# Reshaping an antibody against the ribonuclease P protein

The surface this antibody covered lay mainly at the C-terminal end of a bacterial ribonuclease P protein component, where a helix ran out into a loop beside a patch of beta strand. It offered exposed backbone, charged side chains and hydrophobic ground.

Target: MLPKHNRLRRSRDFSAVYRQGRKAVSAHLVVRVWALPAQSGPAGDRPAGPSPHNASQPGPQIGIVVSLKVHKRAVVRNRLKRRVRAALRTLLPRLHPALWVVINLRPEATQCEYGEFLRELEQLFTTLEVLHGHS

Starting antibody Fv: VH: EVQLQQSGPDLVKPGASVKISCKTSGYNFNENSLHWVKQSHGKSLEWIGGINLQFGIISYNQKFKDKATMTVDKSSSTGYMELRSLTSEDSAVYYCTRSVLDESTIRRIFYWGQGTLVTVSS VL: DIQMTQTTSSLSASLGDRVTITCSASQGVSNHLNWYQQKPDGTVKLLIYYVSSLHSGVPSRFSGSGSGTDYSLTISNLEPEDIATYYCQQLHGSGLTFGGGTKLEIK

Backbone model:
Amino acid sequence: MLPKHNRLRRSRDFSAVYRQGRKAVSAHLVVRVWALPAQSGPAGDRPAGPSPHNASQPGPQIGIVVSLKVHKRAVVRNRLKRRVRAALRTLLPRLHPALWVVINLRPEATQCEYGEFLRELEQLFTTLEVLHGHS
Amino acid sequence: EVQLQQSGPDLVKPGASVKISCKTSGYNFNENSLHWVKQSHGKSLEWIGGINLQFGIISYNQKFKDKATMTVDKSSSTGYMELRSLTSEDSAVYYCTRSVLDESTIRRIFYWGQGTLVTVSS
Amino acid sequence: DIQMTQTTSSLSASLGDRVTITCSASQGVSNHLNWYQQKPDGTVKLLIYYVSSLHSGVPSRFSGSGSGTDYSLTISNLEPEDIATYYCQQLHGSGLTFGGGTKLEIK
Repeated sequence: MLPKHNRLRRSRDFSAVYRQGRKAVSAHLVVRVWALPAQSGPAGDRPAGPSPHNASQPGPQIGIVVSLKVHKRAVVRNRLKRRVRAALRTLLPRLHPALWVVINLRPEATQCEYGEFLRELEQLFTTLEVLHGHS
Repeated sequence: EVQLQQSGPDLVKPGASVKISCKTSGYNFNENSLHWVKQSHGKSLEWIGGINLQFGIISYNQKFKDKATMTVDKSSSTGYMELRSLTSEDSAVYYCTRSVLDESTIRRIFYWGQGTLVTVSS
Repeated sequence: DIQMTQTTSSLSASLGDRVTITCSASQGVSNHLNWYQQKPDGTVKLLIYYVSSLHSGVPSRFSGSGSGTDYSLTISNLEPEDIATYYCQQLHGSGLTFGGGTKLEIK
């Protein structure tokens, strides 16, 4: 399970990522990421969303969506969600901290295992160039 | 389709600053990253830093964070790098390089500028 | 930081030779590894991306292989225009890390 502070929870925050986020697509996943550029002007005119000024924010906030189009049974959807969370825990230390991320599973993902999710997530985050440096 | 044109060589005095430009062509400027790389004479390539233009993320190699300042002008698709408090150790060729997504392979392909020679004379 | 090591800094070979240049990473890079050619005039061009994929316009005599921490670039039939320095580069993170380079000279 992702730590509480790394969970994107509010429906308006999901909507913001869907409207403003950059998208990358793999065989089984769609990832949307939103981050604001570093502010160069006066503080205080910040829109809703991630910000470099949130110094207490410990990392990216991530939502995982597995719709009925992927599978009708909740037990299957929850199993897939747990596998994606496990892969994200591996990648979490390398993700840039000021991100809101939404991950949608595609219908073809019903048979995916942890390892395939890990490879695809790493590829998508590399494609978007949002993996933090390795030190 | 992607080209990077850097400003010409600079001969500068110790203690001065220099600003190198990197004009890019290609219609996806805001969907790519722009990076700067240092090559001292006969030496390896060192990453200075990069700007992820999709998200406005600016990252510096810690070695260069007090030496270099990177900026962009999106209206002209041009990146800049300013080097300050120059010493002879800053004499090098400086490259800009641009990470472009190849949609057919979903991989990042890097295109390079021609390099800019900076010479710091004592 | 991931360190990229090319232990051979200089290599001499005859025209027509098969040449292999190696590169090792301090940790796995999940096949996010590129090869570049730097000509003597300073021009840098991508040869191979994602370990083994040839970039457009690169001659088929170039090939790449490897996995995990160990990678190689092979030139199967050395030509005069292949005089250059060859760099590996990882992109497993947001920064770029290059090997030290291997200078290839023709005897």

Numbering is sequential along each chain and follows no antibody scheme. All structures and binding changes here were computed, not observed. Each design was compared with its parent, the best design up to that point.

## 1. Heavy-chain S33Q + R108L, light-chain H92Y

Heavy-chain S33 hydrogen-bonded to target E129, while R108 formed a salt bridge with it and bonded to the target's T127 backbone. Light-chain H92 met target R94 and H134. With these mutations in place, the antibody was predicted to badly underperform the parent. No reliable pose emerged, though disturbing E129's partners was a plausible cause.

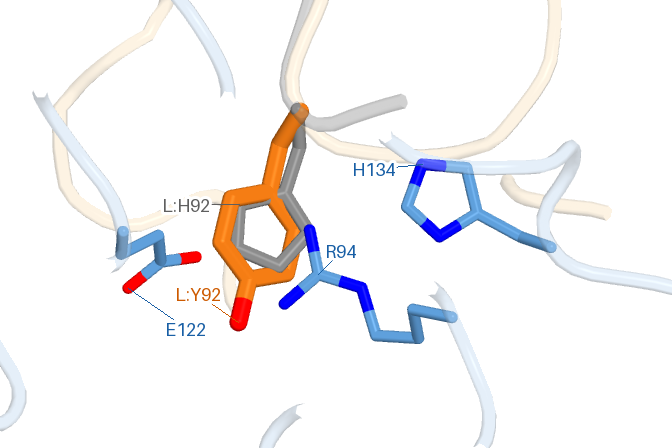
Light-chain H92Y overlaid on the parent's pose near target R94 and H134, with old side chains gray, new ones orange and target residues blue. These views use one predicted model apiece and draw its polar contacts as dashes; only those that persist from model to model count as bonds in the text.

## 2. Heavy-chain S33I + I57T, light-chain G93R

Heavy-chain S33 bonded to target E129 and I57 rested against target H96; light-chain G93 grazed target L131 and H132. Relative to the parent, the predicted interaction was much weaker. The pose was uncertain, but isoleucine cannot replace serine's hydrogen bond, which may have mattered.

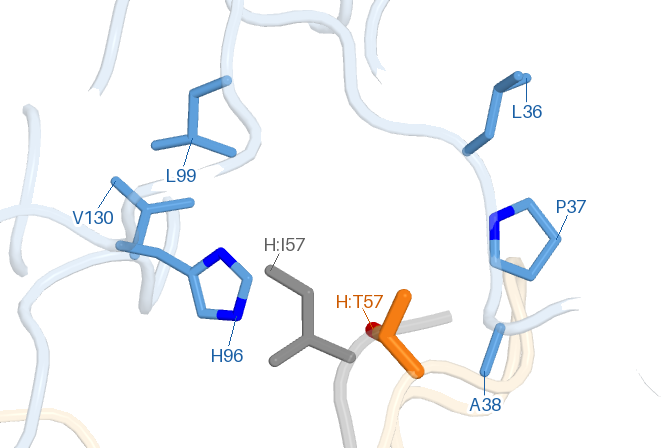
Heavy-chain I57T overlaid on the parent's pose near target H96, L99 and V130.

## 3. Heavy-chain S33Y + I106L, light-chain H32Q

Heavy-chain S33 bonded to target E129, while heavy-chain I106 and light-chain H32 leaned on target T127 and T126, respectively. For this trio, the model expected binding to fall sharply, and it found no convincing pose. Tyrosine has a hydroxyl too, but perhaps holds it too far out.

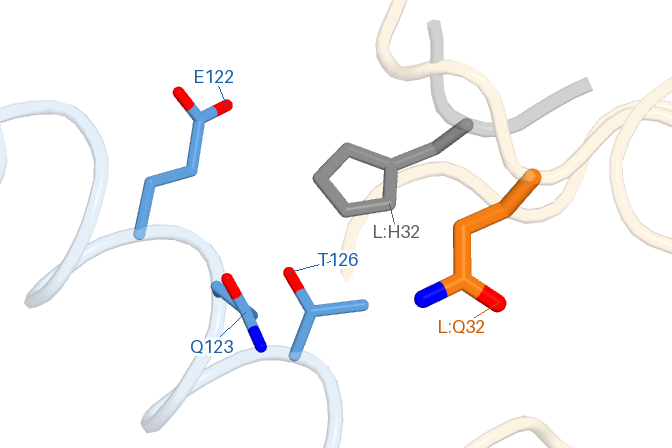
Light-chain H32Q beside target E122, Q123 and T126.

## 4. Heavy-chain R108G, light-chain G93L

Heavy-chain R108 engaged target E129 and the T127 backbone, and light-chain G93 skimmed the target's terminal loop. Provided both mutations were present, the modelled hold loosened greatly, leaving no dependable pose. Glycine may have stripped away a useful polar contact, or leucine may have crowded the loop.

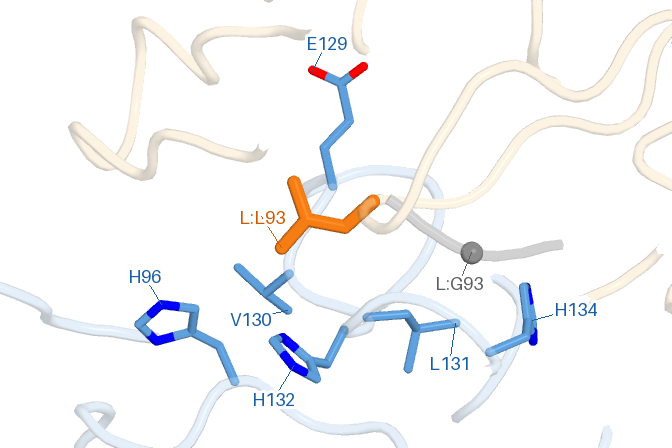
Light-chain G93L overlaid on the parent's pose near target L131, H132 and H134.

## 5. Heavy-chain F55Y + S99T

Heavy-chain F55 nestled among target R22, V33, W34, L128 and V130, and S99 bonded to target E129. The predicted effect on binding was severely detrimental. Without a trustworthy pose, the cause remained open: either a hydroxyl in a largely hydrophobic patch or an extra methyl beside E129 could have been costly.

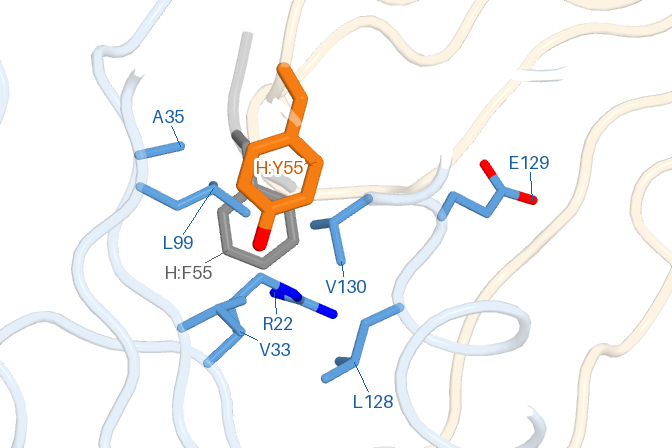
Heavy-chain F55Y among target R22, V33, L128 and V130.

## 6. Heavy-chain S33K + I57V + R108Y

Heavy-chain S33 and R108 both held target E129, and I57 touched target H96. After these mutations, the antibody showed a large loss in predicted affinity and no settled pose. Lysine complements glutamate in charge, but may have been too long for serine's place.

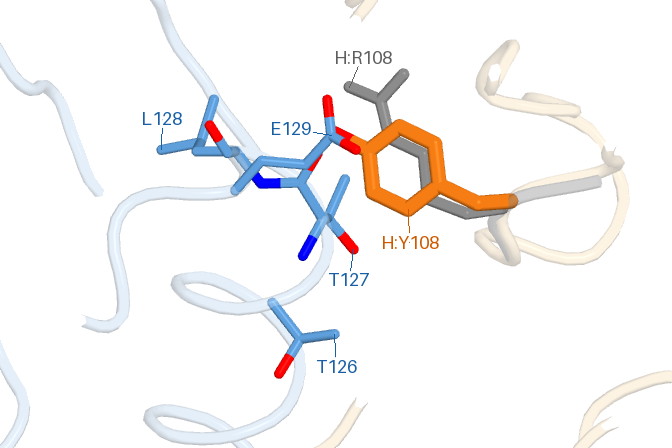
Heavy-chain R108Y overlaid on the parent's pose near target T127 and E129.

## 7. Heavy-chain I106T + R108N

Heavy-chain I106 lay against target T127, and R108 linked that residue's backbone with target E129. With this pair in place, the antibody was predicted to outperform the parent, and it became the new parent.

The pose shifted. Heavy-chain T106 contacted target A24 and hydrogen-bonded to the V25 backbone and to T127. Heavy-chain N108 kept the T127 backbone bond without the salt bridge, which was therefore dispensable in this combination. Short polar side chains seemed to suit the exposed backbone, though neither mutation was tested alone.

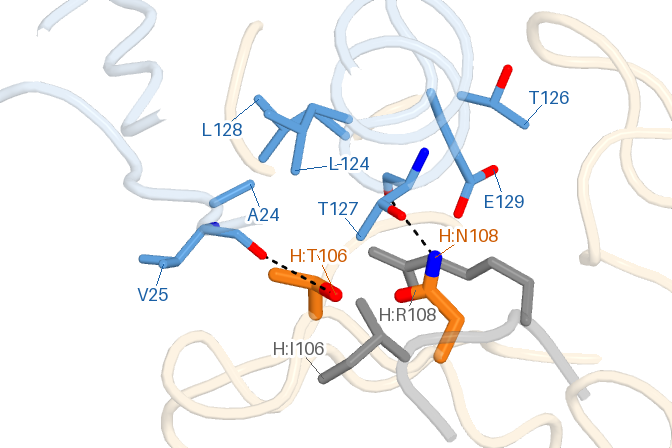
Heavy-chain I106T + R108N beside target A24, V25, T127 and E129.

## 8. Heavy-chain F55L, light-chain N31K + L91K

Heavy-chain F55 now covered target R22, V33, W34, A35 and V130. Light-chain N31 brushed target Q123, and L91 rested on target T126 and E129. Relative to the parent, the computed interaction was weaker.

Light-chain K91 gained a salt bridge with target E129, while K31 stayed peripheral. Heavy-chain L55 reached target L99 but left R22, V33 and W34, a loss that may have outweighed the new charge pair.

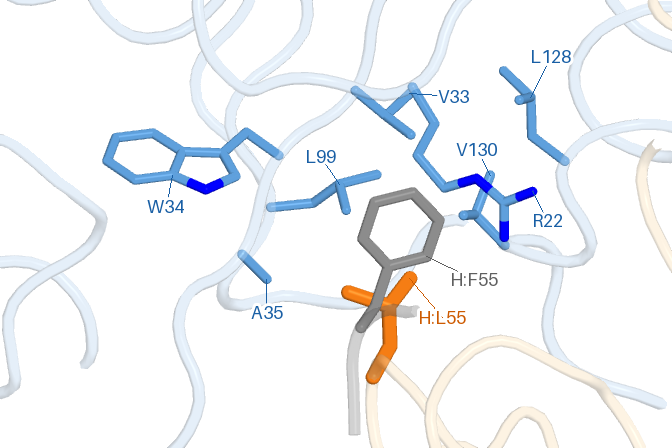
Heavy-chain F55L near target V33, A35, L99 and V130.

## 9. Heavy-chain F55I + L101Y, light-chain G93S

Heavy-chain F55 spanned the strand patch, L101 touched target R22, and light-chain G93 lightly met the terminal loop. For these mutations, the model expected binding to hold about level, so the parent stayed.

In a shifted pose, heavy-chain I55 retained only target V33 and V130. Heavy-chain Y101 found target T127, and light-chain S93 found target H132, possibly offsetting that smaller footprint.

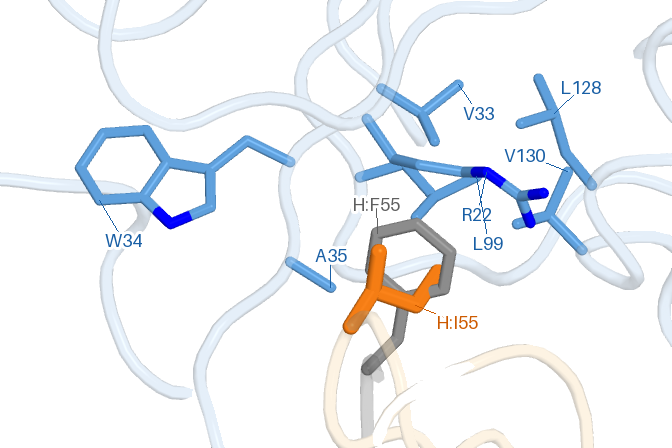
Heavy-chain F55I near target V33, W34 and V130.

## 10. Heavy-chain Q54E + I57Y, light-chain N31K

Heavy-chain Q54 hydrogen-bonded to target R22 and I57 contacted target H96; light-chain N31 hardly reached target Q123. Provided all were mutated, the predicted hold loosened markedly.

Heavy-chain E54 touched R22 but formed neither a hydrogen bond nor a salt bridge. Heavy-chain Y57 stayed on H96, and light-chain K31 had no lasting contact. Heavy-chain N52 lost its bond to the target's L128 backbone and F55 left W34, suggesting that CDR-H2 sat less well.

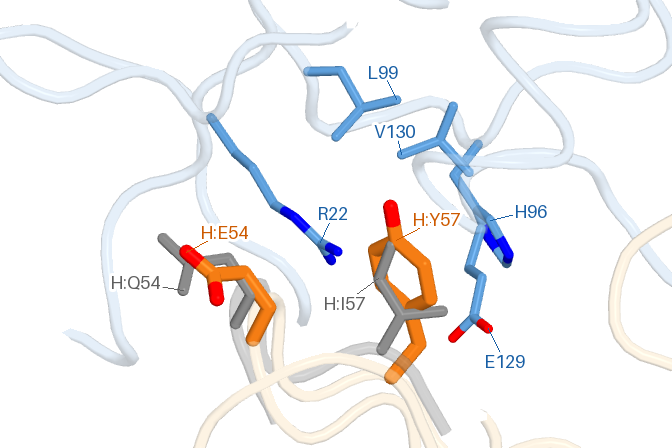
Heavy-chain Q54E + I57Y beside target R22 and H96.

## 11. Heavy-chain I57V + L101F, light-chain G93D

Heavy-chain I57 and L101 touched target H96 and R22, respectively, while light-chain G93 grazed the terminal loop. The modelled effect on binding was detrimental.

Heavy-chain V57 kept H96, F101 moved to target T127, and light-chain D93 met target H132 and G133. Nearby light-chain contacts were both gained and lost, leaving no clear explanation.

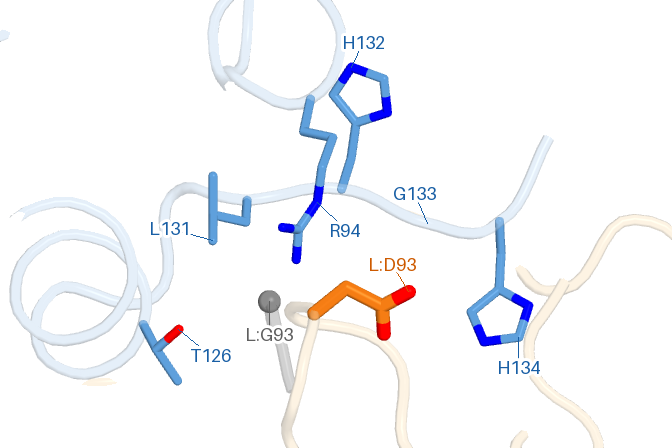
Light-chain G93D beside target R94, H132 and G133.

## 12. Heavy-chain S33D + F55Y + I57K

Heavy-chain S33 bonded to target E129, F55 covered the strand patch, and I57 met target H96. After these mutations, predicted affinity dropped far below the parent's, with no credible pose. Aspartate could have repelled E129, although the other changes could also have contributed.

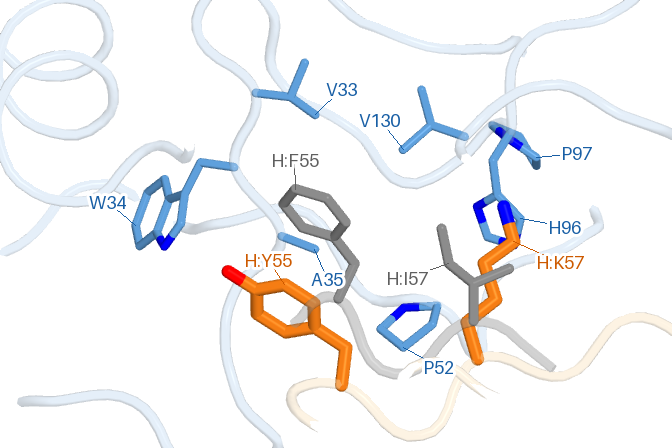
Heavy-chain F55Y + I57K overlaid on the parent's pose near target V33, W34, H96 and V130.

## 13. Heavy-chain Q54R, light-chain G93S + S94N

Heavy-chain Q54 bonded to target R22. Light-chain G93 made only glancing contacts, while S94 touched target E129 and bonded to the L131 backbone. With these mutations in place, the antibody outperformed the parent in the model and replaced it.

Heavy-chain R54 reached the target's Q20 backbone, despite lying near positively charged R22. Light-chain S93 hydrogen-bonded to target R94, and both S93 and N94 bonded to the target's G133 backbone. Heavy-chain F55 and I57 added target L99 and V130, respectively. Better anchoring of the terminal loop probably helped, but the credit could not be divided.

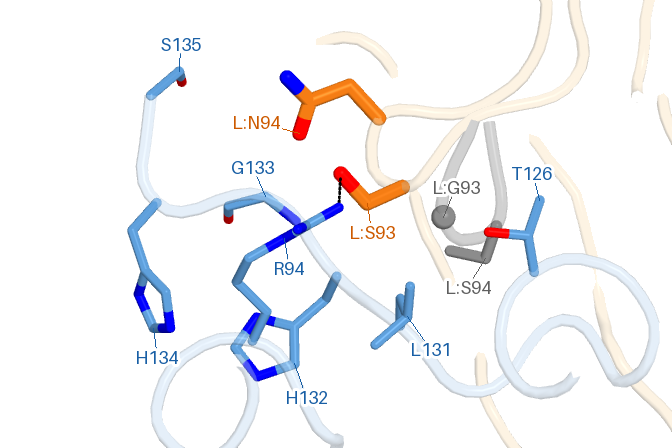
Light-chain G93S + S94N beside target R94, L131 and G133.

## 14. Heavy-chain N52I + F55L + L101M

Heavy-chain N52 bonded to the target's L128 and E129 backbone, F55 covered the strand patch, and L101 touched target R22 and T127. Relative to the parent, the predicted interaction was weaker.

Heavy-chain I52 merely rested on E129, L55 kept only target V33 and W34, and M101 only T127. Lost backbone bonds and thinner packing were likely costs.

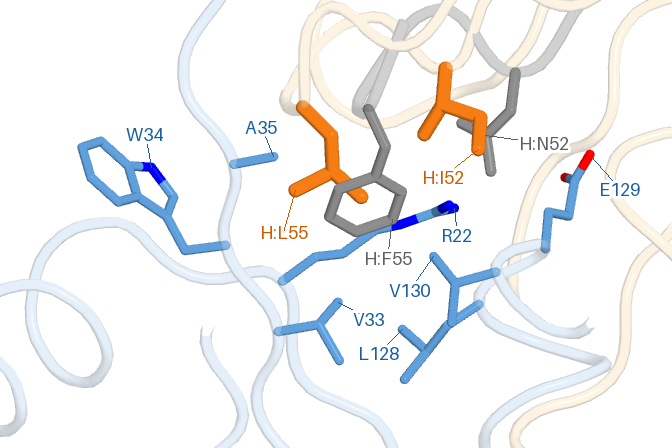
Heavy-chain N52I + F55L near target V33, W34, L128 and E129.

## 15. Heavy-chain R54Y + I57N

Heavy-chain R54 engaged target Q20 and R22, while I57 lay against target H96 and V130. For this pair, the model expected binding to fall steeply.

Heavy-chain Y54 bonded to the target's A35 backbone instead, and N57 scarcely reached target H96 and H132. Despite new CDR-H1 contacts, heavy-chain H35 and N52 lost bonds to target E129 and L128, respectively. CDR-H2 may have lost its seating.

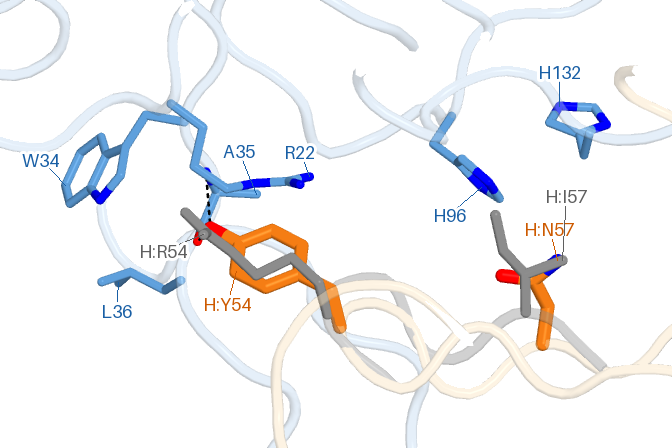
Heavy-chain R54Y + I57N near target R22, A35 and H96, with the parent overlaid on the new pose.

## What this target wants

Design 13 was the best overall, with a confidently modelled interface and far better predicted binding than the start. It carried heavy-chain Q54R + I106T + R108N and light-chain G93S + S94N.

Final antibody: VH: EVQLQQSGPDLVKPGASVKISCKTSGYNFNENSLHWVKQSHGKSLEWIGGINLRFGIISYNQKFKDKATMTVDKSSSTGYMELRSLTSEDSAVYYCTRSVLDESTTRNIFYWGQGTLVTVSS VL: DIQMTQTTSSLSASLGDRVTITCSASQGVSNHLNWYQQKPDGTVKLLIYYVSSLHSGVPSRFSGSGSGTDYSLTISNLEPEDIATYYCQQLHSNGLTFGGGTKLEIK

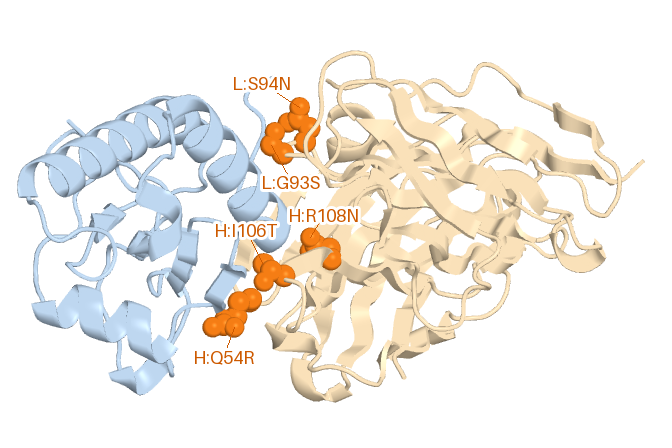
The final complex, target pale blue and antibody pale orange, with side chains that differ from the start as orange spheres.

The predictions favored hydrogen bonds around target E129, from heavy-chain S33, H35 and S99 to its side chain and from N52 to its backbone. They also favored compact polar residues facing exposed backbone: heavy-chain T106 and N108 at target V25 and T127, and light-chain S93 and N94 at target G133. Heavy-chain R54 supplied the reach to target Q20.

Hydrophobic packing came chiefly from heavy-chain F55, on target V33, W34, A35, L99 and V130, with I57 alongside. Isoleucine at 55 was tolerated in one combination, whereas designs with leucine or tyrosine there lost ground.

The predictions argued against replacing heavy-chain S33 or I57, and against bulky or charged residues at light-chain 93. Opposite charges alone did not ensure a gain. Since every design combined mutations, these preferences remain inferences about individual positions.